Shaping a minibinder against SrpR

Our target is SrpR, a helix-turn-helix transcriptional regulator from Clostridium, and the sequence here may be just one domain of it. The site is a largely helical surface, with hydrophobic side chains in the middle and charged ones around the rim.

Target sequence: MPDSYTEVQKKLTKESIFIALIKLLEKHQFNEVTITQITNLAGVSRMAFYRNYNVKEDIITTYLDELFNEFMNEIKNSRASEKYDVALLYFSYFKERKDFIEVLIKSGLIYIFYDRLSCYLFNFLESIGGNNLPYNNYLTRYASGGLYSILIEWINNDTKESVEEMAKLIAEINI

Starting binder, 72 residues: ARRDDRDARSRRRLSRAIRRFTRRYFSPFRRNSASALIRRFFRKRLAVVSRSGDPRLFEFLRRRFVRLLRPA

Predicted starting complex, target first:
Amino acid sequence: MPDSYTEVQKKLTKESIFIALIKLLEKHQFNEVTITQITNLAGVSRMAFYRNYNVKEDIITTYLDELFNEFMNEIKNSRASEKYDVALLYFSYFKERKDFIEVLIKSGLIYIFYDRLSCYLFNFLESIGGNNLPYNNYLTRYASGGLYSILIEWINNDTKESVEEMAKLIAEINI
Amino acid sequence: ARRDDRDARSRRRLSRAIRRFTRRYFSPFRRNSASALIRRFFRKRLAVVSRSGDPRLFEFLRRRFVRLLRPA
């Protein structure tokens, strides 16, 4: 179903802000980029920026939340429950978006990815009945650290292993 | 029927405009991750605009993103 004109227009405005930041990061360090530079390049007002965001980091956090929500919906819709199948979706999803992960690594913003991954993994584990497990916070950090580190290593190795090989690796890890 | 013909002509015109824009601003060779990401985002939005059939949305997209698609 097509979106309404107003809703498409709102999406395009938010995305022009995001893309303007990505473009500026080609030549500037993140701390050097100003909100004025972003809005000028995006062709939006400063008021339009502040309607959506508080600080420039929010551009990245908001986009990551959209990605993780979409990913969680893919898990739900696929009815994947086995460790291998969930891992297959994880590596498939982020391989298709490795360009963004690579920008975060180069720009020193990859810590935001880890923070959001940890948050969404905690929520996922709670939703499948992990509420009563002892030490759940530490186990979530362990799992997210591993998933994060393995993804980043794989991307830095040009994703030369298949998503099936990576999912098999995760399924075989007992802890 | 007359409204259907006008809508059909409008959709064909929009489709041609989208194809022309895509050829002009989309290179088959991408070398850095930021450029690849920008192109991927824009293609996704072109698909939404194409399905809408609304030329006002294409013009809005074009105005917003032309500067972002140009080489540095």
């Amino acid at each position: 179903m097509p979106d309404s004109y107003t809703e498409v227009q709102k999406k395009l405005t938010k995305e022009s802000i995001f893309i303007a930041l990505i473009k500026l990061l080609e030549k500037h360090q993140f701390n050097e980029v100003t909100i004025t530079q972003i809005t000028n390049l995006a062709g939006v007002s400063r008021m339009a920026f502040y309607r959506n965001y508080n600080v420039k980091e929010d551009i990245i956090t908001t986009y990551l939340d959209e990605l993780f929500n979409e990913f969680m919906n893919e898990i739900k819709n696929s009815r994947a429950s086995e460790k291998y199948d969930v891992a297959l979706l994880y590596f498939s999803y982020f391989k298709e978006r490795k360009d963004f992960i690579e920008v975060l690594i180069k720009s020193g913003l990859i810590y935001i990815f880890y923070d959001r991954l940890s948050c969404y993994l905690f929520n996922f584990l709670e939703s499948i009945g992990g509420n009563n497990l002892p030490y759940n916070n530490y186990l979530t950090r362990y799992a997210s650290g591993g998933l994060y580190s393995i993804l980043i290593e794989w991307i830095n190795n040009d994703t030369k292993e298949s998503v099936e090989e990576m999912a098999k690796l995760i399924a075989e890890i007992n802890i | 029927a007359r409204r259907d013909d006008r809508d059909a002509r409008s959709r064909r015109r929009l489709s041609r405009a989208i194809r022309r824009f895509t050829r002009r601003y989309f290179s088959p060779f991408r070398r850095n991750s930021a450029s690849a990401l920008i192109r991927r985002f824009f293609r996704k939005r072109l698909a939404v605009v194409s399905r809408s059939g609304d030329p006002r949305l294409f013009e809005f997209l074009r105005r917003r993103f032309v500067r972002l698609l140009r080489p540095a």

All structures and binding effects that follow are computed estimates, and none has been tested by experiment.

The binder approaches with its second and third helices. Helix 2 lies across the target's F18, I19, I22 and F100, within reach of the acidic E15, D99 and E102. Helix 3 follows the target from Y5 past L12 to A20 and L41. Mutations are always in the binder, and each mutant is built on, and compared with, the best design so far.

We begin in helix 2 with F41V, and predicted affinity increases greatly. Valine touches the same target residues as phenylalanine did: E15, F18, I19 and Y63. Elsewhere, the binder's L37 reaches the target's V103, and its K44 forms a salt bridge with E70. Perhaps the smaller side chain lets the helix settle better. We carry V41 forward.

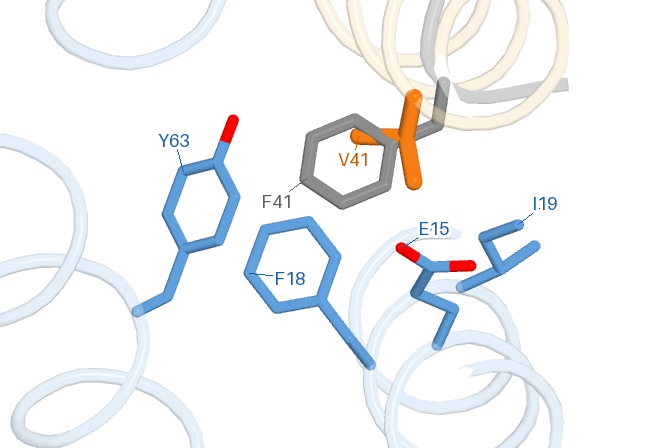
F41V beside the target's E15, F18, I19 and Y63, with the old side chain gray, the new one orange and target residues blue. Each close-up shows one of several predicted models, with close polar atoms joined by dashes; the description keeps to bonds found in a majority of the models.

L68M, near the end of helix 3, is predicted to bind more weakly. Both residues lie against the target's S16, I19, A20 and L41, but the mutant loses a backbone hydrogen bond to K23, and a distant one to E26. Flexible methionine may fit this patch less snugly. Leucine stays.

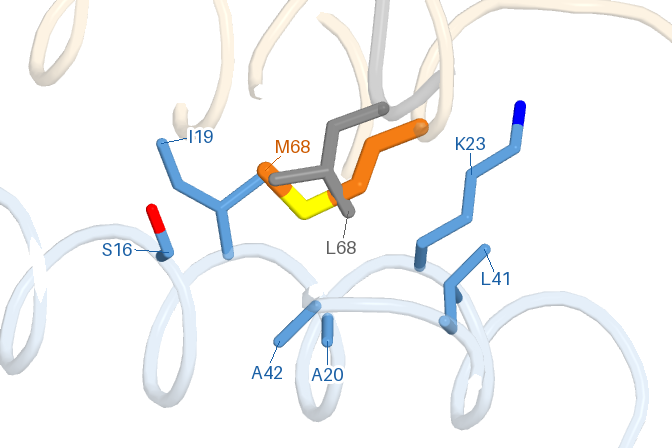
L68M with the target's S16, I19, A20, K23 and L41.

Next come S33P in helix 2 and F60L in helix 3, which together leave predicted affinity about the same. Proline still touches the target's D99 and E102, but cannot make serine's hydrogen bond to E102. Leucine keeps phenylalanine's contacts with Q9 and L12 and adds Y5. We do not keep the pair.

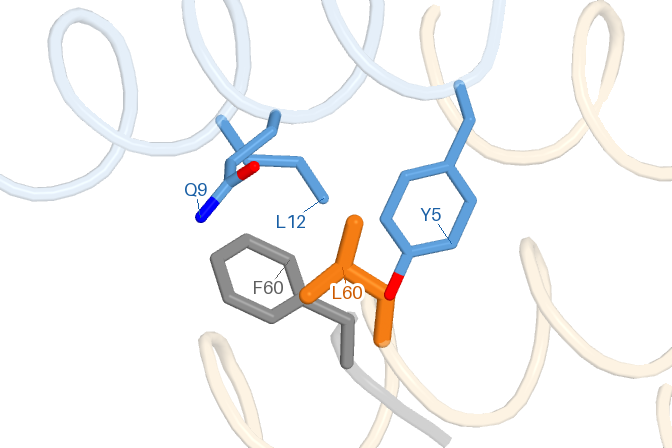
F60L with the target's Y5, Q9 and L12.

Pairing F60L with S33R gives a mutant that scores above the best design so far. Leucine again rests on the target's Q9 and L12, while arginine gives up serine's contacts and finds no stable partner. The comparison with the previous mutant favors arginine over proline, although direct contacts do not explain why. Attraction to the nearby acidic residues is one possibility. Both mutations go forward.

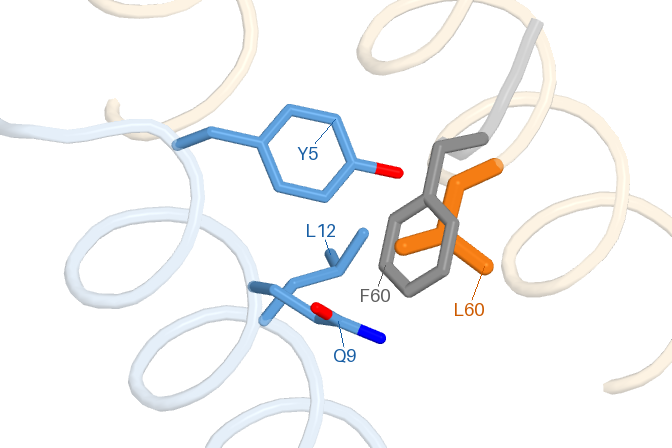
F60L with the target's Y5, Q9 and L12.

L37I with F42V, both in helix 2, is computed to be favorable. Isoleucine keeps leucine's contacts with the target's F18, I22 and F100 and also packs against D99 and V103, though a backbone hydrogen bond to D99 goes. Position 42 leaves L12 and only grazes I19. The binder's R33 now forms a salt bridge with E102. Better filling of the hydrophobic patch may contribute, but we cannot divide the credit. This becomes the best design so far.

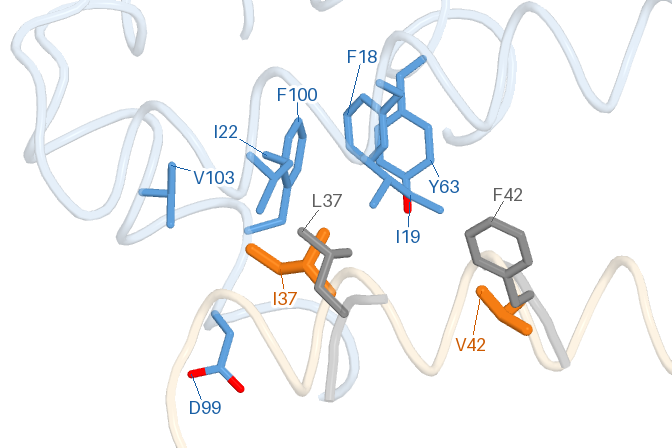
L37I and F42V among the target's F18, I19, I22, D99, F100 and V103.

With L60A, in helix 3, predicted affinity hardly moves. Leucine sits against the target's Y5, Q9 and L12, which alanine merely brushes, and the binder's R64 gains a hydrogen bond to Q9. Bulk at position 60 seems dispensable, but with no gain we retain leucine.

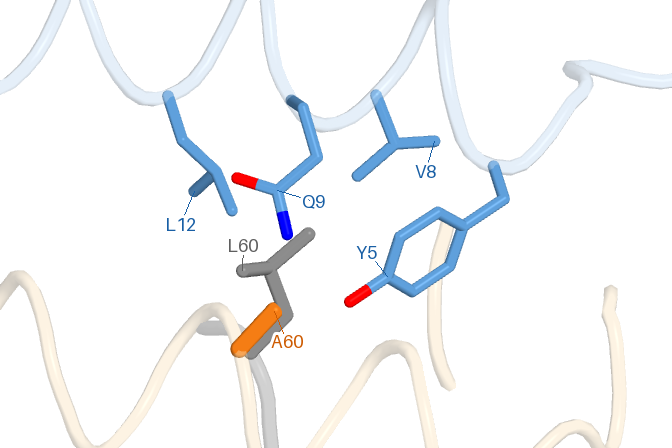
L60A with the target's Y5, V8, Q9 and L12.

The helix 2 mutant combining I37L and V48P scores far below the best design so far. Leucine regains the backbone bond to the target's D99 but loses V103, and position 48 loses its faint contact with D3. The binder's R40 also loses its salt bridge to E96. Leucine served at 37 in earlier designs, so I suspect the proline, which tends to break helices, though it is not tested alone. We drop both.

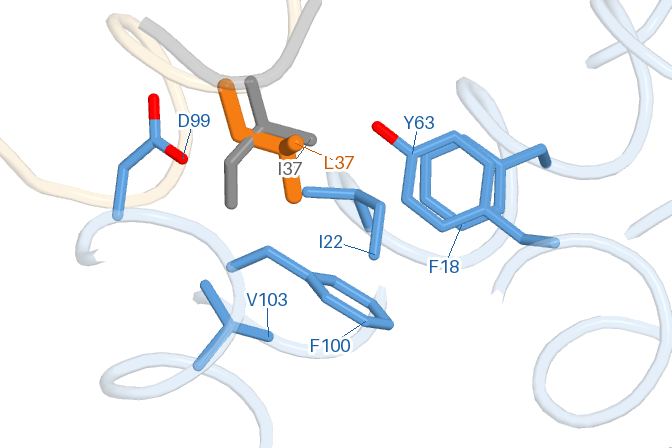
I37L with the target's F18, I22, D99, F100 and V103.

A36R in helix 2, with P71A in the terminal loop, is computed to be roughly neutral. Alanine at 36 simply touches the target's D99, and arginine adds a salt bridge to it. A71 makes a glancing contact with K23 where proline had no lasting one, while the binder's R70 loses its backbone bond to K23. Neither mutation is kept.

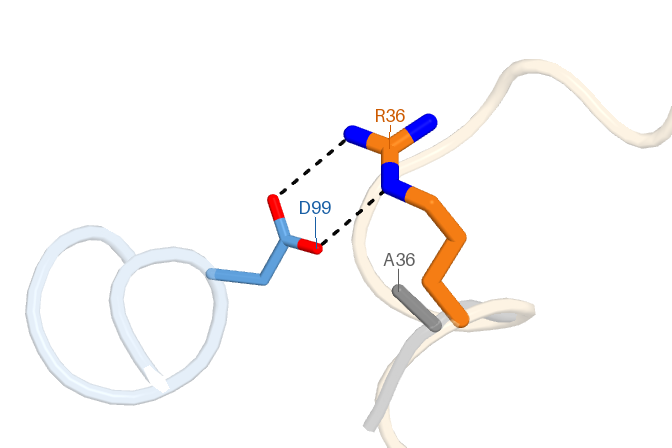
A36R beside the target's D99.

R64Q, in helix 3, scores about level with the best design so far. Both side chains lie on the target's L12, and glutamine trades arginine's hydrogen bond to T13 for one to S16. A positive charge is apparently not required here. Arginine remains.

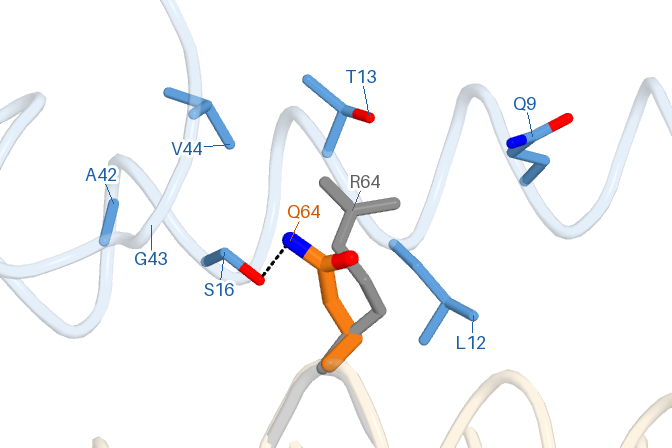
R64Q with the target's L12, T13 and S16.

When we combine R40W and V41M in helix 2, predicted affinity decreases sharply. R40 makes a salt bridge and a hydrogen bond with the target's E96, whereas tryptophan just leans on Y63. Methionine retains valine's partners, but the binder's I38 loses contact with I22. Lost charge pairing and renewed bulk at 41 are both plausible causes, and we discard the pair.

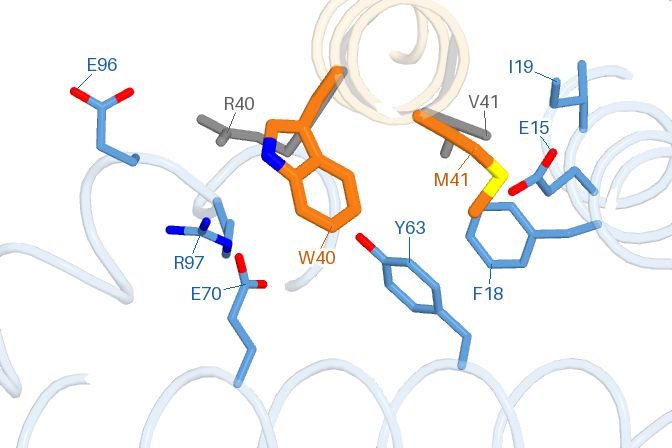
R40W and V41M with the target's E15, F18, I19, Y63, E96 and R97.

L57H, early in helix 3, is predicted to bind about as tightly as before. Histidine covers the target's Y5 and V8 just as leucine does, suggesting that this edge of the site accepts a more polar side chain. We stay with leucine.

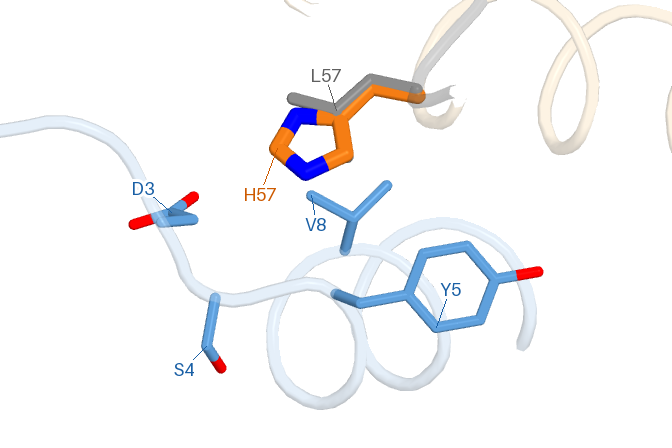
L57H with the target's Y5 and V8.

R33M with R64E, one in each binding helix, is computed to be strongly unfavorable. Methionine packs against the target's D99, F100 and V103 but cannot replace the salt bridge to E102. Glutamate stays on L12 without the hydrogen bond to T13, and the binder's R40 loses its salt bridge to E96. Removing positive charge and adding negative charge probably suits this acidic rim poorly. Both arginines stay.

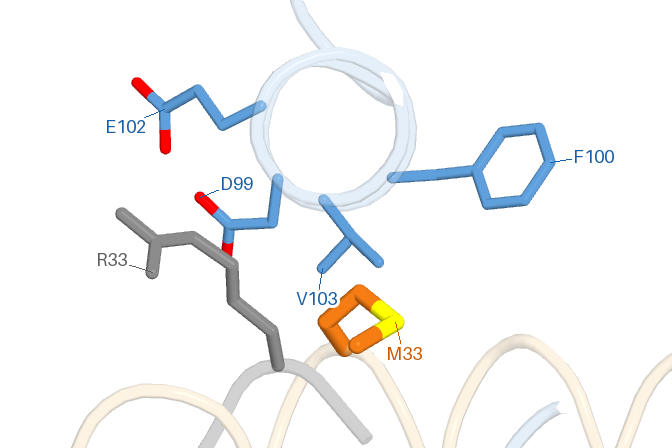
R33M with the target's D99, F100, E102 and V103.

At the same positions, R33K with R64T scores far below the best design so far. The arginines engage the target's E102 and T13, but this mutant cannot be placed reliably, so we have no new contacts to read. Lysine preserves the charge at 33, so charge there is evidently not enough to hold the pair. We set it aside.

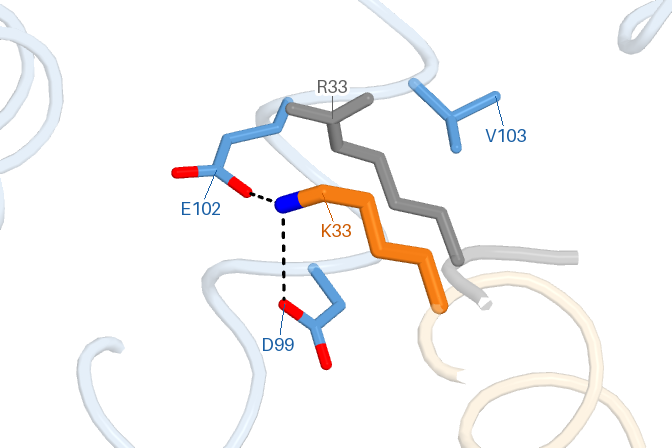
R33K with the target's D99, E102 and V103.

I38D in helix 2, with L68I in helix 3, is predicted to bind much more weakly. I38 nestles against the target's I19, I22 and K23, while aspartate holds no lasting contact. Of leucine's partners, isoleucine at 68 keeps only S16. The whole binder shifts, and its R33 leaves D99 and E102. A charge facing hydrophobic residues is a likely problem, though either mutation could contribute. Neither is carried forward.

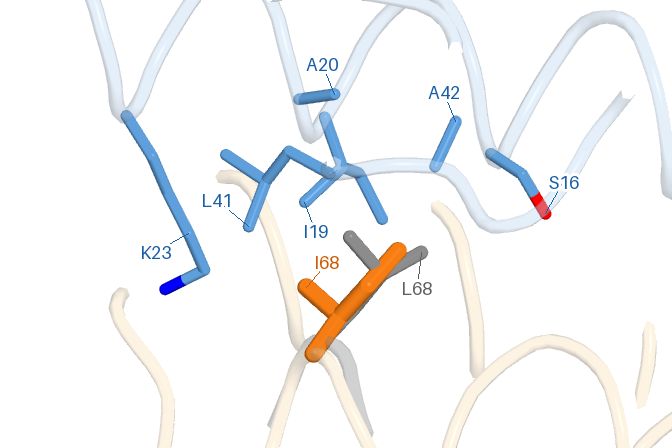
L68I with the target's S16, I19, A20, K23 and L41.

For R64V with L68V, both in helix 3, predicted affinity is essentially unchanged. V64 keeps the target's L12 but drops the hydrogen bond to T13. V68 preserves leucine's contacts, including the backbone bond to K23, and adds A42. So the T13 bond looks optional, and a compact branched residue can serve at 68. The best design so far stands.

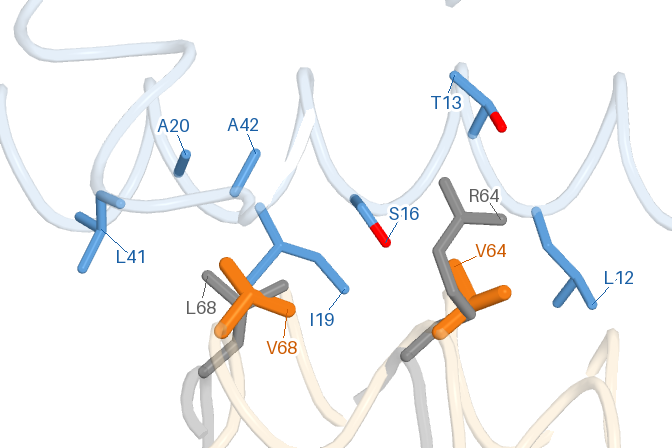
R64V and L68V with the target's L12, T13, S16, I19, A20, L41 and A42.

A36R on its own scores about the same as the best design so far. The salt bridge to the target's D99 again joins the contact that alanine makes. An exposed ion pair often gains little over contact with water, which may be the case here. Alanine stays.

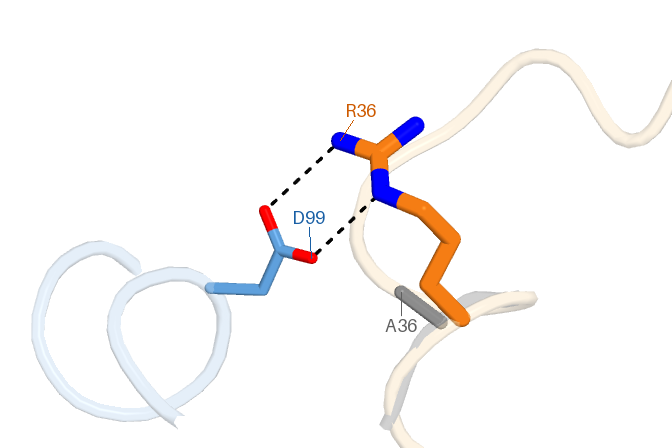
A36R next to the target's D99.

With R64Y and L68K in helix 3, predicted affinity decreases steeply. No trustworthy binding arrangement emerges to replace arginine's contacts with the target's L12 and T13 or leucine's with I19, A20 and L41. Lysine would bring charge to a mostly hydrophobic patch, and tyrosine might crowd its neighbors, but these are inferences. We keep neither.

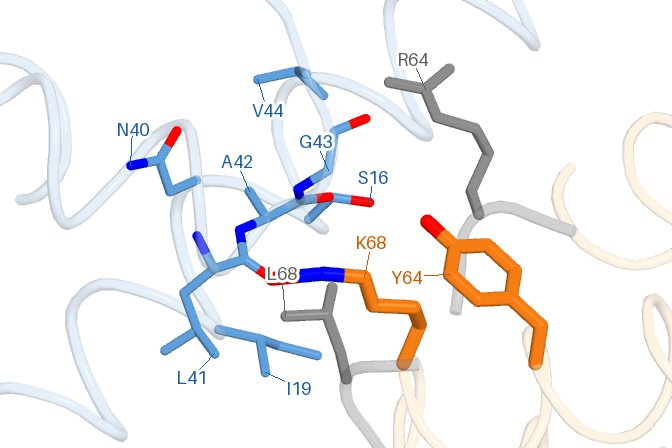
R64Y and L68K with the target's S16, I19, N40, L41 and G43.

V41D in helix 2, with R64E in helix 3, is computed to be highly unfavorable. Here too the binder's position is uncertain. Aspartate would put a negative charge where valine meets the target's F18, I19 and Y63, right beside the acidic E15. That looks costly, but R64E also appears in an earlier low-scoring pair, so the cause remains open. This mutant is dropped.

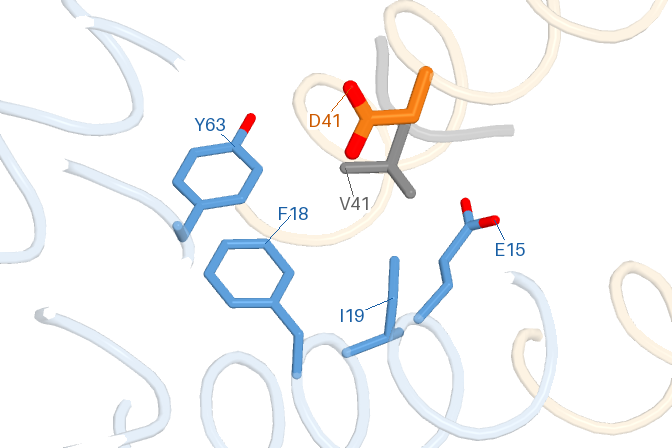
V41D with the target's E15, F18, I19 and Y63.

The best design overall carries S33R, L37I, F41V, F42V and F60L. It is predicted to bind far more tightly than the start, with a confidently modeled interface.

Final sequence: ARRDDRDARSRRRLSRAIRRFTRRYFSPFRRNRASAIIRRVVRKRLAVVSRSGDPRLFELLRRRFVRLLRPA

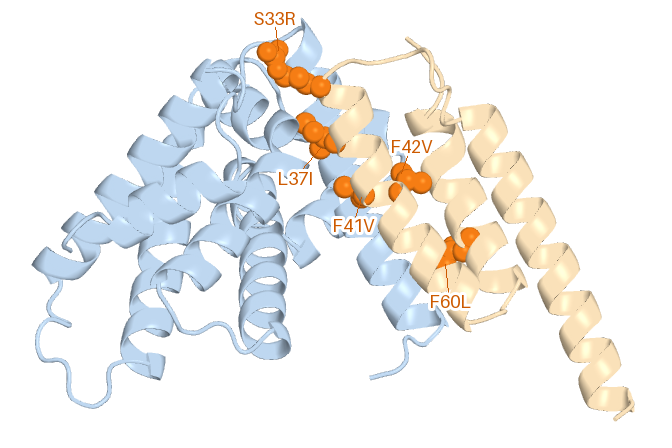
The final complex, with the target pale blue, the binder pale orange and side chains that differ from the start as orange spheres.

So what does SrpR want from a binder? The predictions favor a hydrophobic center on helix 2, with isoleucines at 37 and 38 and valine at 41 covering the target's F18, I19, I22 and F100. Valine over phenylalanine at 41 is the only gain traced to a single mutation. On helix 3, the favored design covers the target's L12 with L61 and F65, neither of them varied, and puts leucine at 68, where valine is tolerated alongside R64V and methionine scores lower.

Around that center, the predictions favor positive residues facing acidic ones: the binder's R33, R40, K44 and R45 meet the target's E102, E96, E70 and E15, respectively. An extra salt bridge from 36 adds no clear benefit, and positions 57, 60 and 64 allow some variety. The changes to avoid, with the caution that each appears only in double mutants, are charges at 38, 41 or 68, glutamate at 64, loss of arginine at 33 or 40, and proline at 48 within helix 2.